# Antibody mutations against a bacterial GIY-YIG domain-containing protein

The target is a bacterial GIY-YIG domain-containing protein: MHSKRTLHHHVYVVLLDEGIAQLRSVQKLNPDRDLKKPCVYVGMTGIAPSLRFKKHKAGYKSSRYVRTYGIRLMPELYEALNPLSYDEAVIAEQGLARKLRSEGYTVVGGH

The starting antibody Fv, numbered sequentially along each chain: VH: QVQLVQSGAEVKKPGASVKVSCKAFGYTFTSYDMHWVRQAPGQGLEWVGWISHNGSLTNYAQKFQGRVTMTRDTSISTAYMELSRLRSDDTAVYYCARWTGSLEIFDIWGQGTMVTVSS VL: DIQMTQSPSSVSASVGDRVTIACRASESIVVFLNWYQQRPGKAPQLLIYAARRLRSGVPSRFSGSGSGTDFTLTINSLQPEDFATYYCQQFLKTPLTFGGGTKLEIK

This is the structural model for those sequences.
């Protein structure tokens, strides 16, 4: 019997309202932020990113950043990476957040 | 119509500096980061560094730290790479390459600028 | 730094052949890997991104596979225009690093 890794996990990026950049805690996490670049949340999920975003907006096990500031998904920043195993998604979530921060985005999430 | 056009070939002596330009056409220059990659004759590709879309951030490979400066002039849609204290092993073709906002890294490259360092 | 190792360094093949080129990362890069083609005297051109995604306009005879540390570029039914050098490149973290290249030559 041959077993395979299960590729049920996804990384995703949510566009956030620019007002989030006024929070001091967000500014401290993003010392190299570029005010002309978007503000984003980076996460991972075991369900479709579109469904996960709806759950955030509805307040179910949600990030306060996405509930309050979330505008839409940005699939152009993540879809090519999916699908992933759980362990791969953990690494990719952190890597994507780090990459976007280095490019000047204001990033939250990505733990 | 999207293209990157680089300055012409340069011949330099050891110890000199060179400044290569890369002019962008057909896209919004300030929306994309710029990377520099070099290739010594008969060798592979080597990343030199990058400059952010508005010039506020730079990141250089460790071997070039202290010798390379990347800048950009948004008024003329041009990026620059300056390499100082040249030595013979800096002889290479230097490419600029646009980073896209997508995961399609380096989808547009300049034609390359040959820099020859010889006594 | 993440080191990228390509093999073989060169390969001789005939038109119509199937060719595979391997790329190995010194630590997991998940799928943060691109493949480039460089024809003699020309700048590199992106073929494949995120390990397995074909850039728009690239012929379907090209494919990429792998994740983690081991990656493969495959060319099915080799064409005359495919004789070039191929580079893998990781983009998980800086410094961005390339494999040493694989030169594909006509037999």

All structures and binding effects here come from computational prediction, not laboratory measurement.

## Trial 1

Q: Is the heavy-chain S102R variant likely to gain or lose affinity?

A: Likely to gain, by a large predicted margin. In CDR-H3, Ser102 only grazes target Glu76, whereas arginine packs against it. A longer, positive side chain plausibly suits this acidic neighbour. The variant becomes the parent, the best design so far, on which further mutations are made.

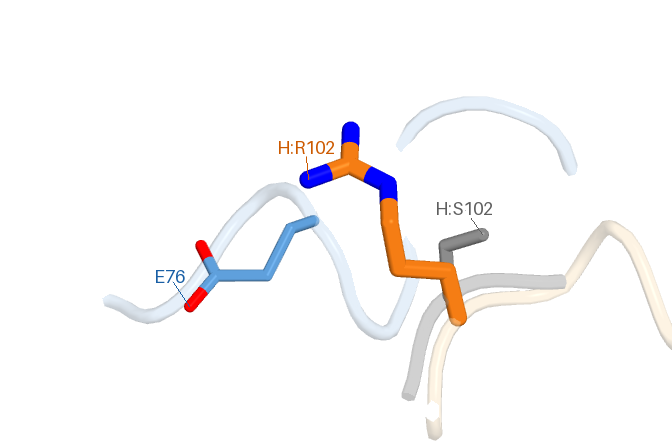
Heavy-chain S102R beside target Glu76, with the old side chain gray, the new one orange and the target blue. The close-ups each come from a single predicted structure, whose polar contacts are dashed; only those that persist from model to model count as bonds in the text.

## Trial 2

Q: Gain, loss or no change from heavy-chain G101S?

A: A large predicted loss. Gly101 in CDR-H3 brushes target Leu77 and Tyr105. Serine adds a hydrogen bond to target Glu103, but heavy-chain Trp99 stops packing against that glutamate, and heavy-chain Leu103 loses target Tyr78 and Ala80. This version of the loop may accommodate serine only at its neighbours' expense. The parent stays.

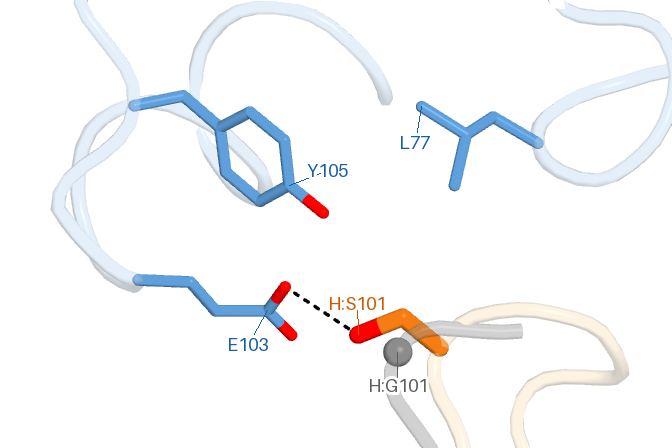
Heavy-chain G101S with target Leu77, Glu103 and Tyr105.

## Trial 3

Q: Does binding go down after heavy-chain N54S?

A: Yes, predicted binding falls sharply. Asn54 in CDR-H2 hydrogen-bonds to target Asp34, while serine, probably too short, makes no lasting contact. The salt bridge from heavy-chain Asp33 to target Lys37 also goes, as does the packing of heavy-chain Trp50 and Trp99 against target Glu103. A new backbone hydrogen bond from heavy-chain Gly101 to that glutamate does not compensate, and the mutation is dropped.

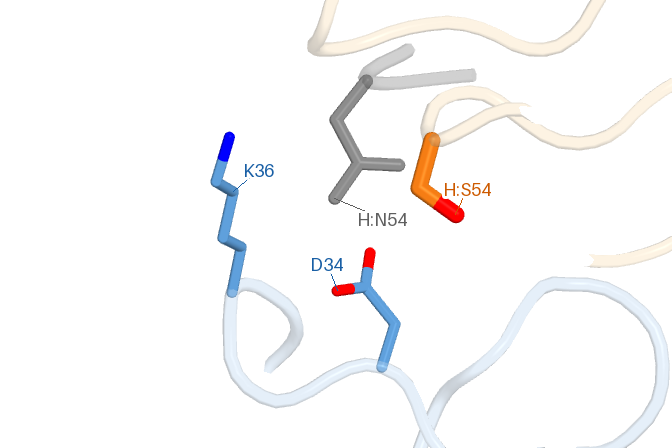
Heavy-chain N54S with target Asp34 and Lys36.

## Trial 4

Q: Tighter, looser or the same with heavy-chain G101S/L103R and light-chain R52S?

A: Predicted to be much looser. In the parent, heavy-chain Leu103 in CDR-H3 lies against target Leu77, Tyr78, Ala80 and Leu81. Light-chain Arg52 in CDR-L2 hydrogen-bonds to the target backbone at Leu81, Asn82 and Pro83. Putting charge on a hydrophobic patch or losing those bonds could hurt, as could G101S again. The variant cannot be placed reliably, however, so the cause remains open. The parent stays.

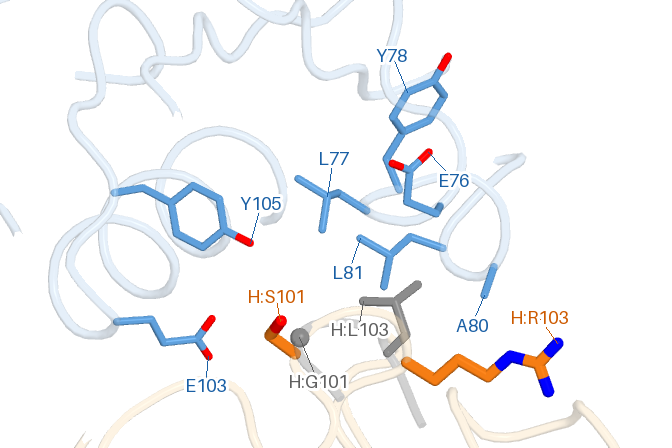
Heavy-chain G101S/L103R with target Leu77, Tyr78, Ala80, Leu81 and Tyr105.

## Trial 5

Q: Is light-chain F32V likely to raise or lower affinity?

A: It is predicted to lower it greatly. Phe32 in CDR-L1 rests against target Leu81 and Ala92, a hydrophobic surface that valine may be too small to cover. No dependable binding arrangement emerges to check that idea. Phenylalanine is kept.

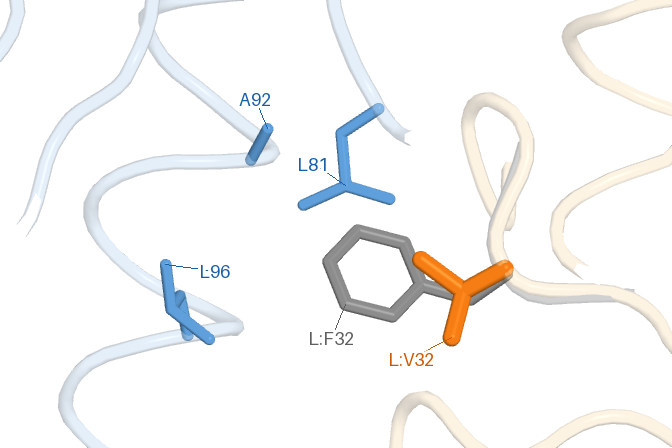
Light-chain F32V with target Leu81, Ala92 and Leu96.

## Trial 6

Q: Gain, loss or no change from light-chain V30N?

A: A large computed loss. Val30 in CDR-L1 packs against Glu88 and Ile91 on a target helix. Polar asparagine is probably a poor substitute for that nonpolar packing, though the modelled complex is too uncertain to show its contacts. Valine stays.

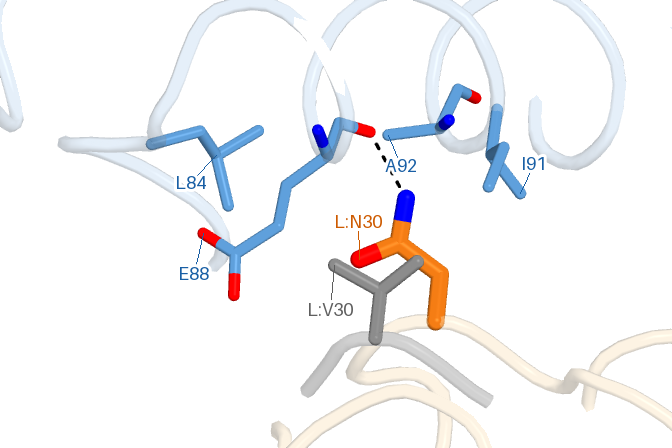
Light-chain V30N with target Leu84, Glu88, Ile91 and Ala92.

## Trial 7

Q: After heavy-chain W50L, does binding go down?

A: Yes, it is predicted to go down. Trp50 in CDR-H2 leans against target Glu103, while leucine finds no stable contact. The broad indole ring seems to span a gap that leucine cannot. The parent is unchanged.

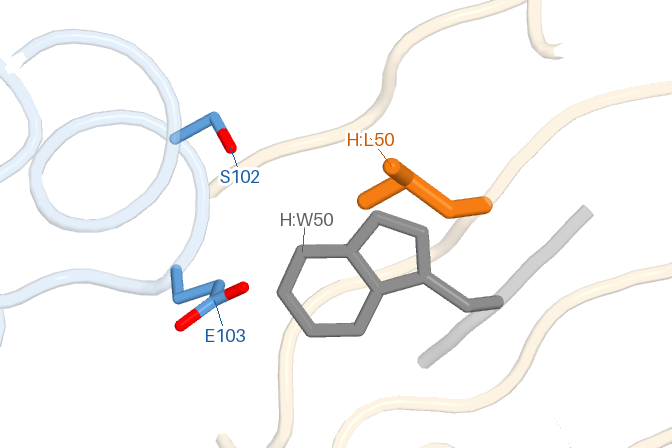
Heavy-chain W50L with target Ser102 and Glu103.

## Trial 8

Q: What is the verdict on heavy-chain G101S/R102S/E104G: tighter, looser or the same?

A: Tighter in the prediction, making this the new parent. Within CDR-H3, Ser101 now hydrogen-bonds to target Glu103 and, through the backbone, to target Lys99. Heavy-chain Ser102 packs against target Glu76 as arginine did. Heavy-chain Gly104 just reaches target Lys99, where glutamate had no lasting contact.

Elsewhere, heavy-chain Trp99 gains a hydrogen bond to target Glu103, and light-chain Val30 and Phe32 pick up target Ala92 and Leu96, respectively. Heavy-chain Leu103 loses target Tyr78, Ala80 and Leu81.

G101S alone does badly in trial 2, so context matters. The new glycine may give the loop freedom to fit Ser101, but no single mutation can take the credit.

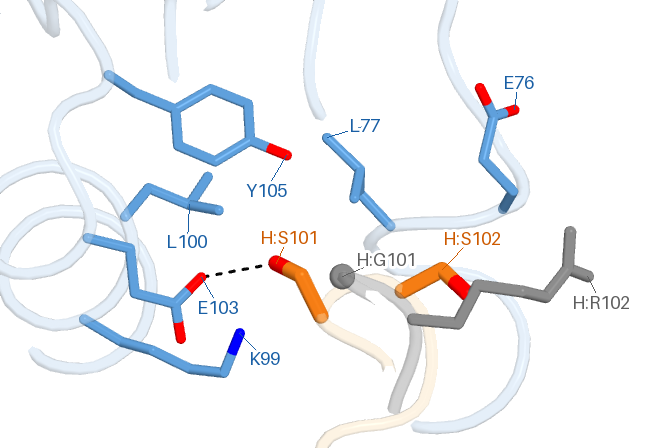
Heavy-chain G101S/R102S with target Glu76, Lys99, Glu103 and Tyr105.

## Trial 9

Q: Is the light-chain R53K variant likely to gain or lose affinity?

A: It is expected to lose a great deal. Arg53 in CDR-L2 hydrogen-bonds to the target backbone at Ala80 and Asn82, while lysine merely rests against that alanine. The charge is unchanged, which suggests that the reach and bonding geometry of arginine's guanidinium group matter. Arginine is retained.

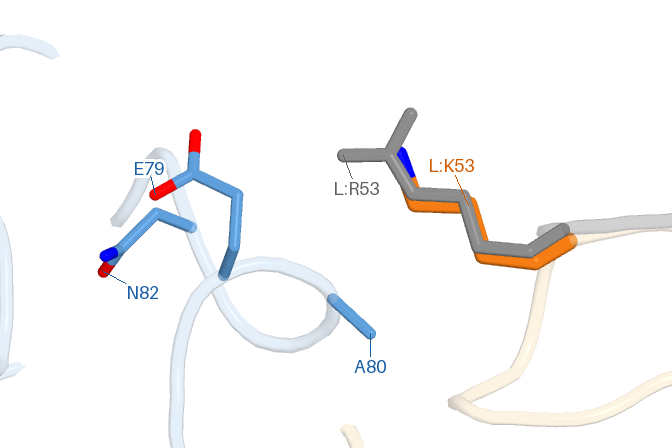
Light-chain R53K with target Glu79, Ala80 and Asn82.

## Trial 10

Q: Gain, loss or no change from heavy-chain S102N/G104A with light-chain F91M?

A: A large predicted loss. Heavy-chain Asn102 only skims target Glu76 and Leu77, giving up serine's packing. Heavy-chain Ala104 now packs against target Lys99, but light-chain Met91 in CDR-L3 loses phenylalanine's contact with that lysine. Heavy-chain Asp33 also loses its salt bridge to target Lys37, and light-chain Phe32 leaves target Leu96. The mutations' effects cannot be separated, and none is carried forward.

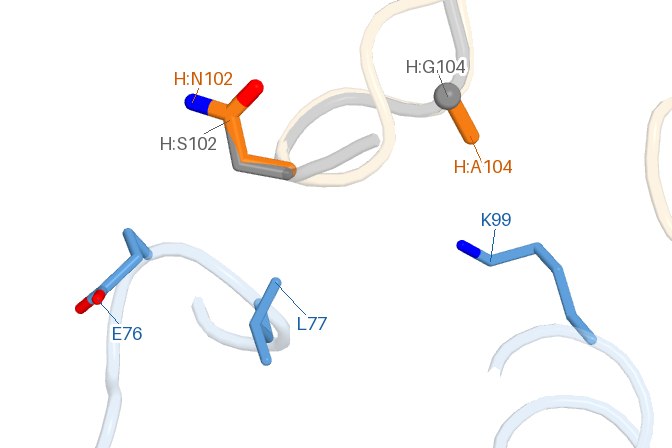
Heavy-chain S102N/G104A with target Glu76, Leu77 and Lys99.

## Trial 11

Q: Does binding drop with heavy-chain W50Y/S101K and light-chain A50M?

A: Yes, modelled binding drops steeply. In the parent, heavy-chain Trp50 and Ser101 both engage target Glu103, and light-chain Ala50 in CDR-L2 sits against target Ala80. Lysine and methionine may crowd sites that hold small residues, and tyrosine offers less surface than tryptophan. Without a trustworthy model of the complex, these remain guesses. The parent stays.

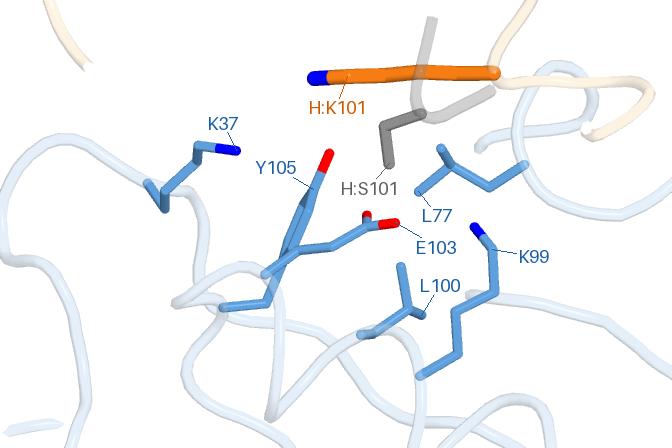
Heavy-chain S101K with target Lys99, Glu103 and Tyr105.

## Trial 12

Q: Tighter, looser or the same with light-chain R53P?

A: Predicted to be looser. Proline cannot donate arginine's hydrogen bonds to the backbone of target Ala80 and Asn82, and it makes no persistent contact. Heavy-chain His53 gains packing against target Asp34, but the contacts do not clearly explain why proline costs less than lysine. Arginine again stays.

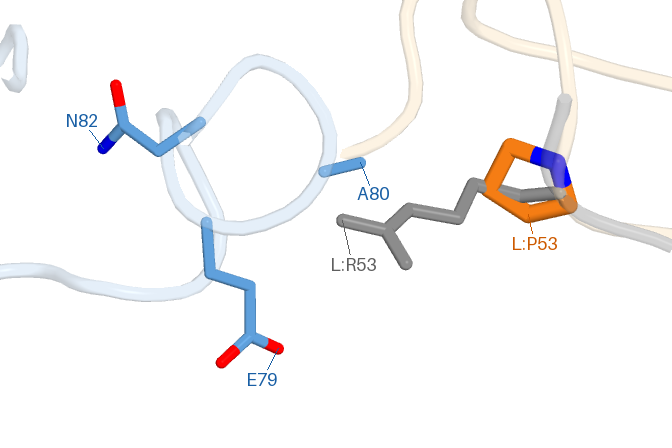
Light-chain R53P with target Glu79, Ala80 and Asn82.

## Trial 13

Q: Is light-chain S28R/F32M/Y49P likely to gain or lose affinity?

A: Likely to lose, with a large computed drop. In CDR-L1, Arg28 packs against target Ile91, which serine only brushed. However, light-chain Met32 trades phenylalanine's packing against target Leu81, Ala92 and Leu96 for glancing contacts with target Leu81, Gly95, Leu96 and Lys99. In the light-chain framework, Pro49 loses tyrosine's contact with target Ala80, although light-chain Arg53 gains packing there. Losing the aromatic rings probably outweighs the additions, and the parent is kept.

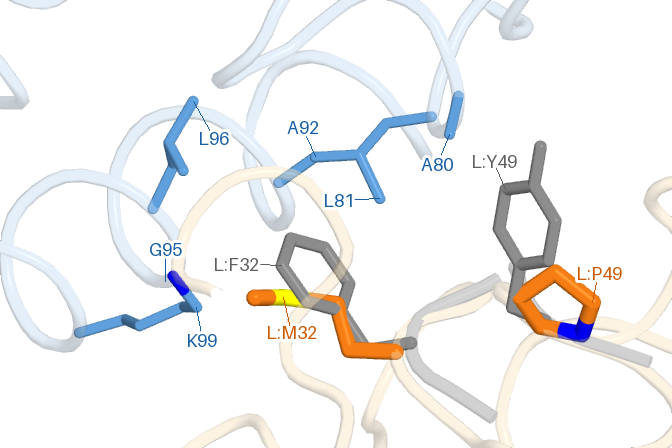
Light-chain F32M/Y49P with target Ala80, Leu81, Ala92 and Leu96.

## Trial 14

Q: Gain, loss or no change from light-chain L92F?

A: A predicted gain. Leu92 in CDR-L3 packs only against target Gly95. Phenylalanine covers target Ile91, Gly95 and Arg98 and adds a backbone hydrogen bond to that arginine. Light-chain Phe32 now reaches target Gly95 too. Glycine has no side chain, so it probably leaves room on the helix for a flat ring. This variant becomes the parent.

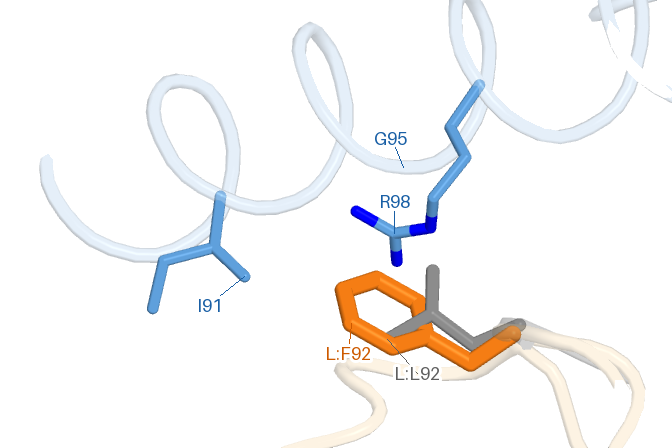
Light-chain L92F with target Ile91, Gly95 and Arg98.

## Trial 15

Q: Does binding go down after heavy-chain S101L?

A: Yes, it is expected to weaken. In this parent, heavy-chain Ser101 hydrogen-bonds to target Glu103 and Tyr105 and makes a backbone hydrogen bond to target Lys99. Leucine replaces these with packing against the tyrosine, and light-chain Phe32 loses target Gly95. This version of the loop appears to prefer a small polar residue, and serine stays.

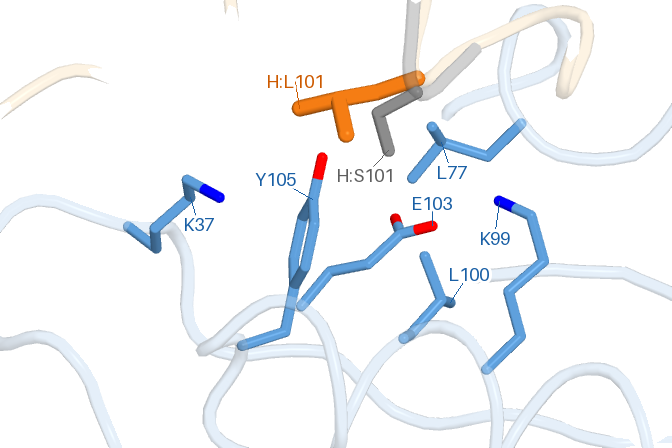
Heavy-chain S101L with target Lys99, Glu103 and Tyr105.

## What this target wants from a binder

The best design overall comes from trial 14: VH: QVQLVQSGAEVKKPGASVKVSCKAFGYTFTSYDMHWVRQAPGQGLEWVGWISHNGSLTNYAQKFQGRVTMTRDTSISTAYMELSRLRSDDTAVYYCARWTSSLGIFDIWGQGTMVTVSS VL: DIQMTQSPSSVSASVGDRVTIACRASESIVVFLNWYQQRPGKAPQLLIYAARRLRSGVPSRFSGSGSGTDFTLTINSLQPEDFATYYCQQFFKTPLTFGGGTKLEIK

It differs from the start by heavy-chain G101S/E104G and light-chain L92F. Its predicted binding is far better, and its interface is modelled with confidence.

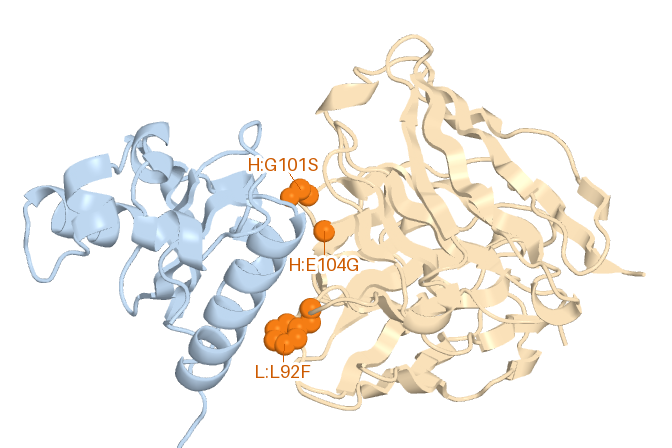
The final complex, with the target pale blue, the binder pale orange and side chains that differ from the start as orange spheres.

On the light chain, the predictions favor nonpolar packing against the target's helices: Val30 at target Glu88 and Ile91, Phe32 at target Leu81, Ala92 and Leu96, and Phe92 over target Gly95. They also favor light-chain Arg53 for hydrogen bonds to the target backbone at Ala80 and Asn82. Light-chain Tyr49, Ala50, Arg52 and Phe91 make contacts too, but are varied only in combinations.

On the heavy chain, they favor Asn54 bonding to target Asp34 and a large ring, Trp50, against target Glu103. Heavy-chain Trp99 engages the same glutamate, and heavy-chain Asp33 pairs with target Lys37. Small, polar Ser101 is favored in CDR-H3 alongside Ser102 and Gly104, but not alongside Arg102 and Glu104.

The predictions argue against shrinking the contacting aromatics, making light-chain position 30 polar, shortening heavy-chain Asn54, placing bulk at heavy-chain position 101, or treating lysine as a stand-in for light-chain Arg53.